# A minibinder against a SulP family sulfate permease

The starting design is a 91-residue minibinder that lays its third strand alongside a strand of the target, a SulP family sulfate permease from Pseudomonadota. All structures and effects on binding described here are computed, not measured.

Target sequence: MISESAVAGFRKGGLSAERSEALALPHWNDEDWTQLFRFTTTRKIAAGDALIRRGEPDRTLYFVLQGGLEVITHSEDGLTMGRAALVGPGSALGELAFFDGGPRSASAWAVDDCQVAAMTPDLYSAFEHSAPSLARELLFALGRILAIRLRKSNKKFGV

Starting design: MRHSVSDRSGFRIPPGRIRQIRAPDDGSTLLFLYLPDGESLYVRASRPSDPRTERRFDRLLRRVARLARRLVPRRLLRAFLRQARRIFRRR

Predicted starting complex, target first:
Amino acid sequence: MISESAVAGFRKGGLSAERSEALALPHWNDEDWTQLFRFTTTRKIAAGDALIRRGEPDRTLYFVLQGGLEVITHSEDGLTMGRAALVGPGSALGELAFFDGGPRSASAWAVDDCQVAAMTPDLYSAFEHSAPSLARELLFALGRILAIRLRKSNKKFGV
Amino acid sequence: MRHSVSDRSGFRIPPGRIRQIRAPDDGSTLLFLYLPDGESLYVRASRPSDPRTERRFDRLLRRVARLARRLVPRRLLRAFLRQARRIFRRR
């Protein structure tokens, strides 16, 4: 069971003002967040370890509770340049594979010691059954994150 | 009217800041150059150098410089490029 302080930390991280990829659910009260996190399992990730590995068939959605992860979206040979996004508390990771069921499109590597809340598709279904209105609002907020991330990808390198 | 308070996230890295990590997949060194809005460019260097690889690395660094020159302070970009060359050439 996730603690109340971890929930508060997640909400506090999500209040970033600008161009934030935070999971924005400003009308959710403490009970709403508690209901969401009841359908997650907590994981700790040490600095330097991978949470998400590109190419793996994993649909788990992650909510970042503590620490930061770099999302690595370009990879080639052993000498490469790429683009990454730093994702911190109050945001989510893994939404693309969560939605479309495809293999992981990017890696997520912890640059600090991290704590995340993990939601599998089965846990999402249980959440949806238990709180259908909250589940609908969650999906819309994840769609917002996806849209923001897509726009950032399209601006990169002159596209 | 909606108001945002920029410092409440508690997780912010100024543009031009540098971070280095060892890649968990292959042990290579990644050097990140932070850009506005939480984005970064990284270079990955894992192999002992040879002349062809050195020229490819120099081309990659020039591309990083072109992409970043208007996004981060010039002195910090130069520091990033120096550190990237040091890491790549270290044995």

Binder G38, S40, Y42 and R44 form backbone hydrogen bonds with target L86, A84, G82 and T80, respectively. Binder F32 and Y42 cover target I72 and A84, binder A23 and P24 lean on target W109, and the binder's first helix rests against target M81.

Each candidate is built from and compared with the reference, the best design so far.

## The second strand and nearby loops

What happens when the binder takes F11L in a loop and F32S in its second strand?

Prediction: The pair is computed to be unfavorable. Binder F11 lay against target G67, G68, L86, G88 and P89, whereas leucine only grazes P89. Binder S32 hydrogen-bonds to target E70 but gives up the ring's packing against E70, I72 and A84. A small polar group probably covers that patch poorly, though neither substitution is tested alone.

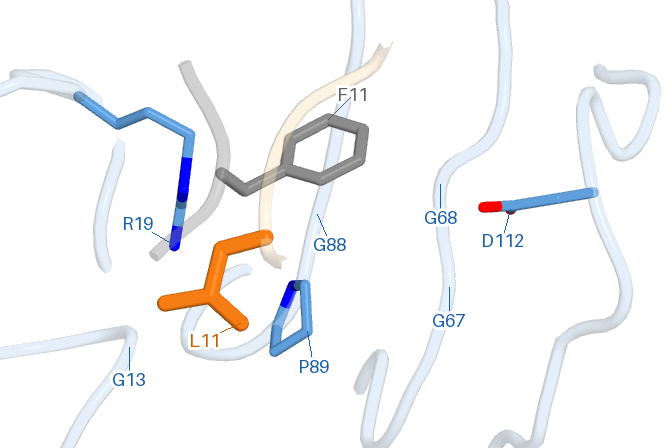
Binder F11L near target G67, G68, G88 and P89, with the old side chain gray, the new one orange and target residues blue. The close-ups each come from a single predicted structure, whose polar contacts are dashed; the discussion ignores those that don't recur across predictions.

How does the binder fare with R12K and F32G?

Prediction: This candidate is a poorer predicted binder. Neither residue at binder loop position 12 keeps contact with the target, while glycine at 32 abandons target E70, I72 and A84. The missing ring is the likelier cause, and glycine may also loosen the strand.

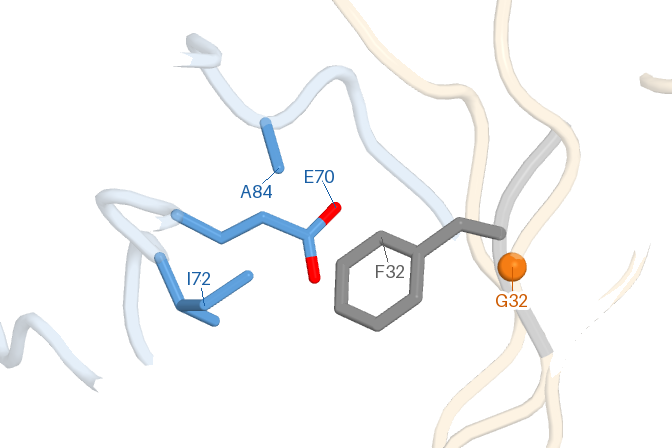
Binder F32G beside target E70, I72 and A84.

What follows from D25Q in a binder loop and Y34M in the second strand?

Prediction: Together they are computed to be about neutral. Binder position 25 trades packing against target W109 for a hydrogen bond to R53. Binder position 34 loses its hydrogen bond to target E70 and meets the nonpolar L86 instead. Gains and losses may cancel, and the starting design remains the reference.

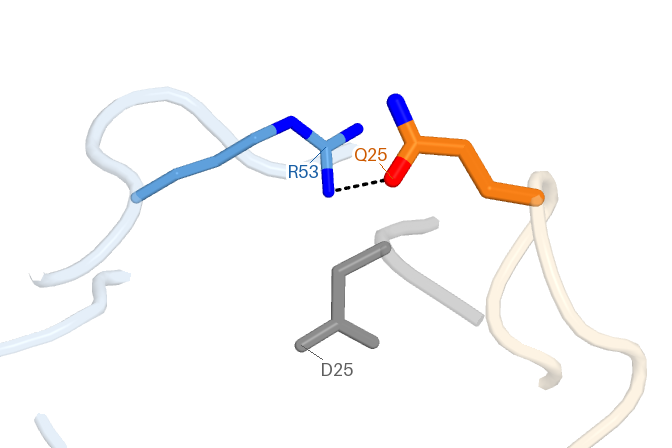
Binder D25Q near target R53, with the old binder laid onto the new pose.

## The paired strand and its surroundings

What do E39V and Y42P do in the binder's third strand?

Prediction: They are predicted to destabilize the complex severely, and no reliable bound arrangement emerges. In the reference, binder E39 forms a salt bridge with target R83, and binder Y42 pairs with the backbone of target G82. Proline lacks both an amide hydrogen and an aromatic ring, so it plausibly disrupts pairing and packing, while valine cannot make the salt bridge.

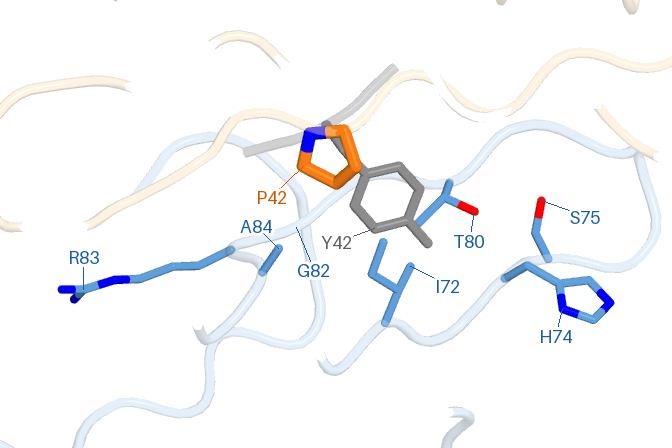
Binder Y42P among target I72, G82, R83 and A84.

What if the binder carries F32E and Y42M?

Prediction: The result is a far poorer predicted binder, whose position on the target is uncertain. Both original rings covered target I72 and A84, so replacing them together probably dismantles a shared hydrophobic patch. The new glutamate may also repel target E70.

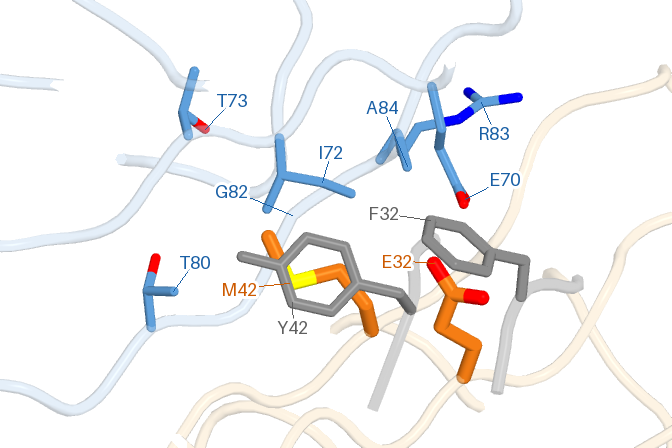
Binder Y42M and F32E with target E70, I72, G82 and A84.

How do the binder loop substitutions S9G and D25L affect the complex?

Prediction: They are predicted to destabilize it. Binder position 9 loses a faint contact with target S16, and binder L25 lies against target R53 rather than W109. The binder shifts, pulling its P24 away from target A50 and W109 and breaking the backbone bond from its G38 to target L86. These losses may outweigh the new contacts, which include a backbone bond between binder S46 and target G78.

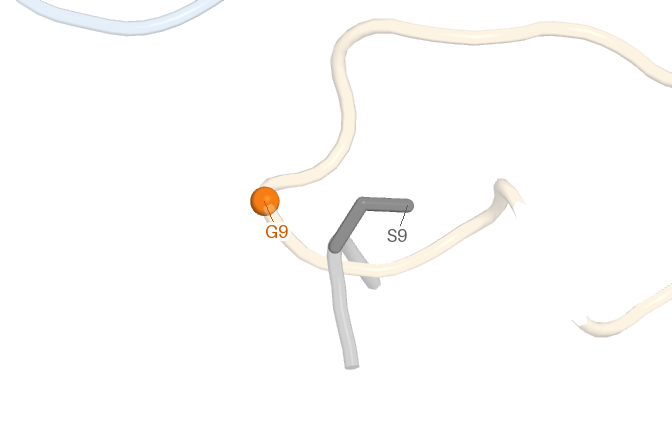
Binder S9G, with the old binder laid onto the new pose and no target residue near enough to draw.

## The binder's helices

What is the effect of S6K in a binder loop and R63S in the first helix?

Prediction: Computed binding is essentially unchanged. Binder S6 only brushed target E18, binder R63 rested on target M81, and neither replacement holds a contact. Binder T53 now meets target L79. The arginine's packing appears dispensable here.

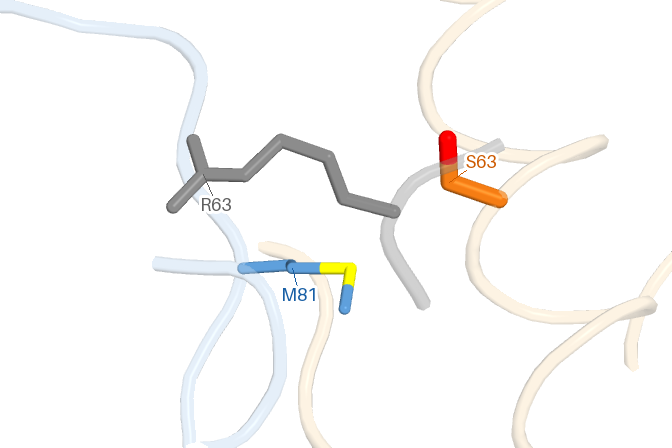
Binder R63S beside target M81.

How does the binder respond to L67F and F88W, in its first and second helices?

Prediction: This pair is computed to make little difference. Binder L67 touched target M81 and F157, whereas phenylalanine only skims R83. Binder W88 reaches target L79 from a previously unengaged position, perhaps offsetting the loss. Neither substitution is kept.

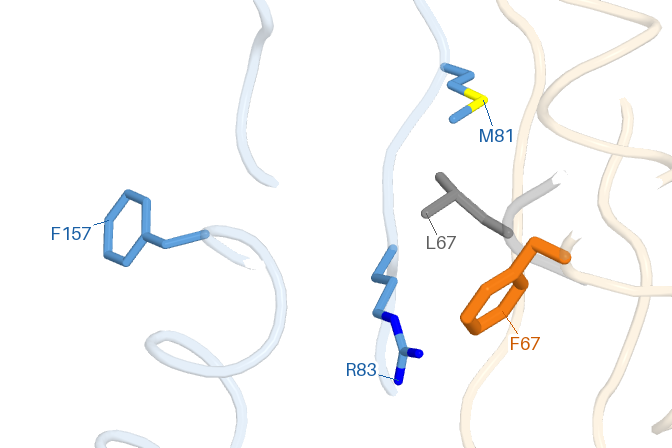
Binder L67F with target M81, R83 and F157.

## Around target W109

What comes of A23P in the binder's first strand and D37E in a loop?

Prediction: The combination is computed to be unfavorable. Binder P23 still touches target W109, but the adjacent binder P24 loses target A50 and W109, suggesting that proline distorts this segment. Binder position 37 merely exchanges a glancing contact with target K152 for one with K155. A new salt bridge from binder D25 to target R53 does not appear to compensate.

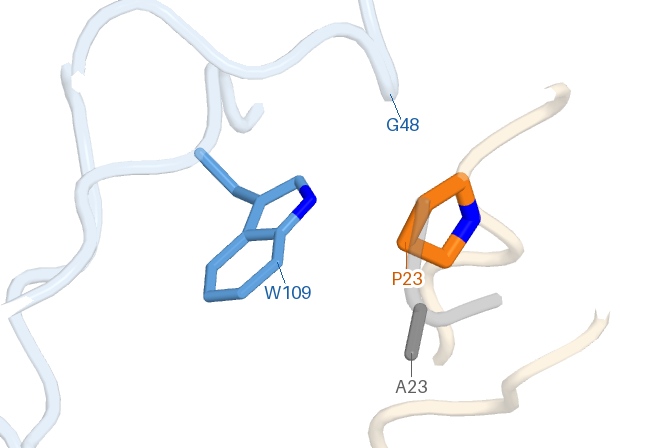
Binder A23P near target G48 and W109.

Where do F11V in a loop and L30V in the second strand leave the binder?

Prediction: They make it a better predicted binder, and this candidate becomes the reference. Binder V11 gives up the ring's contacts around target G67 and P89, and binder V30 touches target W109 more lightly than leucine did. Target M81 gains contact with binder Y42 and loses it with binder L67. These contacts do not readily explain the gain, although valine's preference for strands might help at position 30.

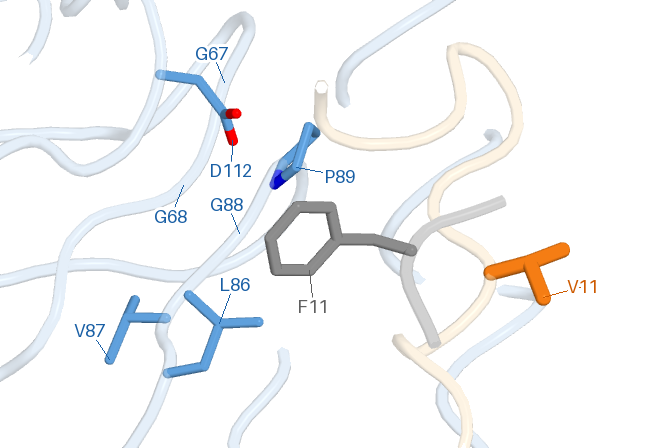
Binder F11V near target G67, G68, L86, G88 and P89.

What happens when G10H, R22V, A23L and R44D are added to the binder?

Prediction: The set is computed to be strongly unfavorable, leaving no dependable model of the complex. Binder G10 and R22 had only marginal contacts, while binder A23 sat against target W109 and binder R44 paired with target T80. Leucine may crowd the tryptophan, and aspartate generally suits strands poorly, but the causes cannot be separated.

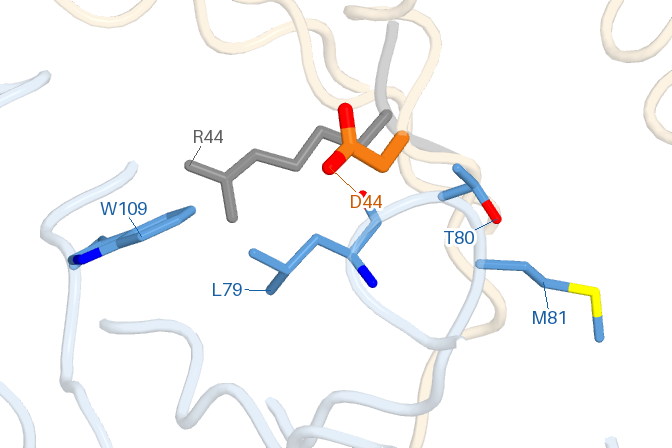
Binder R44D laid onto the earlier design's pose, near target L79, T80, M81 and W109.

## Along the third strand

How does the binder fare with R44Y in this strand and R74D, L81Q and F88Y in its second helix?

Prediction: These substitutions are predicted to stabilize the complex greatly, and all are carried into the new reference. Binder Y44 keeps the backbone bond and packing that arginine had with target T80. The helix positions have no lasting target contact before or after. Elsewhere, binder D25 gains a salt bridge with target R53, and binder S9 and I21 settle against target P89 and V111, while binder S40 loses a hydrogen bond to target E70. The benefit may come indirectly from a better-seated sheet, and no single substitution can claim it.

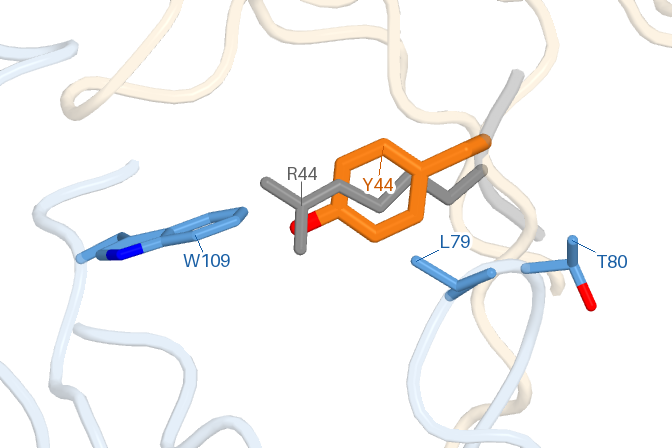
Binder R44Y with target L79, T80 and W109.

What do Y42F and the loop substitution V72F do to the binder?

Prediction: They yield a much poorer predicted binder. Binder F42 retains the ring's packing and the backbone bond to target G82, but has no hydroxyl to bond with the backbone of target T73. Binder position 72 stays unengaged. The hydroxyl is the likelier explanation, though an effect of F72 on the binder's fold is possible.

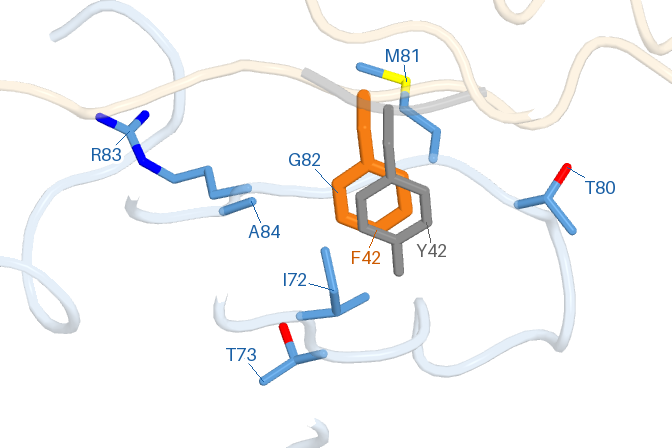
Binder Y42F among target I72, T73, M81 and G82.

And if binder Y42F comes with A23Q instead?

Prediction: This pairing is computed to be highly unfavorable. Binder Q23 stays against target W109 and adds a hydrogen bond to R53, but the binder shifts, separating its I21 from target V111 and its P24 from target D49 and A50. The bond to target T73 is again missing, which strengthens the case for the hydroxyl without isolating it.

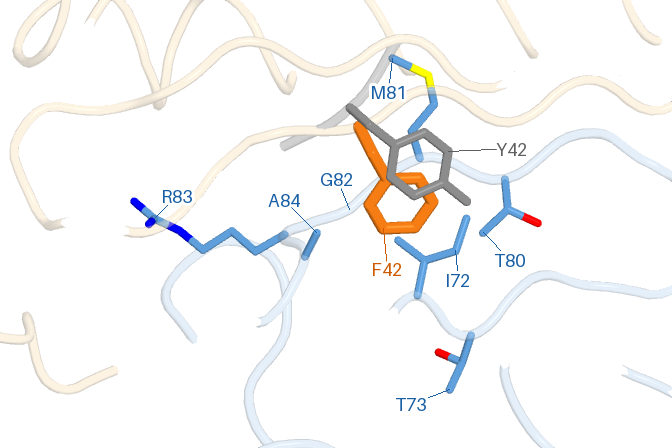
Binder Y42F with target I72, T73, T80, G82 and A84.

What results from the binder substitutions D25G, G38A, E39K and Y44W?

Prediction: They are predicted to destabilize the complex sharply, and the binder cannot be placed with confidence. Binder D25 and E39 had formed salt bridges with target R53 and R83. Glycine removes one charge and lysine reverses the other, plausibly causing repulsion. Added bulk at binder positions 38 and 44 might also disturb their backbone bonds to target L86 and T80.

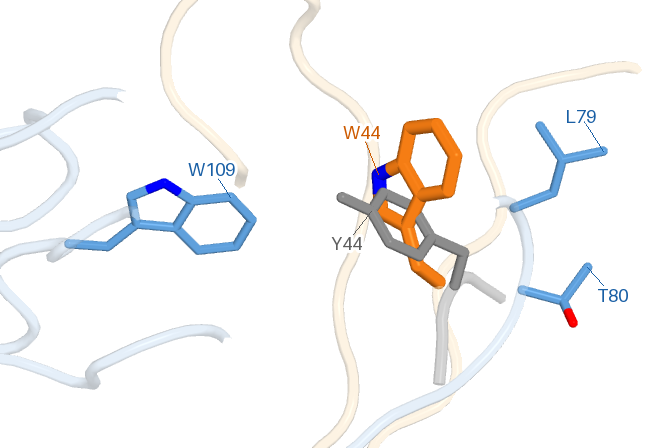
Binder Y44W laid onto the earlier design's pose, near target L79, T80 and W109.

## The whole interface

The best design overall carries F11V, L30V, R44Y, R74D, L81Q and F88Y. It is a far better predicted binder than the start, with a confidently modelled interface.

Final design: MRHSVSDRSGVRIPPGRIRQIRAPDDGSTVLFLYLPDGESLYVYASRPSDPRTERRFDRLLRRVARLARRLVPDRLLRAFQRQARRIYRRR

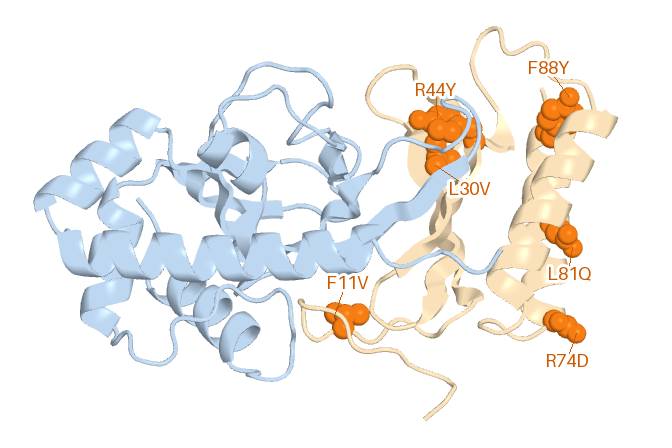
The final complex, with the target pale blue, the binder pale orange and side chains that differ from the start shown as orange spheres.

The predictions favor a binder whose positions 38, 40, 42 and 44 pair with the target backbone from T80 to L86. They favor an aromatic ring at binder position 32 over target I72 and A84, and tyrosine at binder position 42, where the hydroxyl reaches target T73. Tyrosine also suits binder position 44. A small residue at binder position 23, followed by proline, fits against target W109, and acidic residues at binder positions 25 and 39 complement target R53 and R83, although glutamine at 25 is tolerated in one candidate. Binder positions 11, 30 and 63 appear not to need large side chains.

The changes to avoid, each seen only alongside others, are small or charged residues at binder position 32, any loss of tyrosine at 42, proline or added bulk at 23, aspartate at 44, and removal of the acid at 39.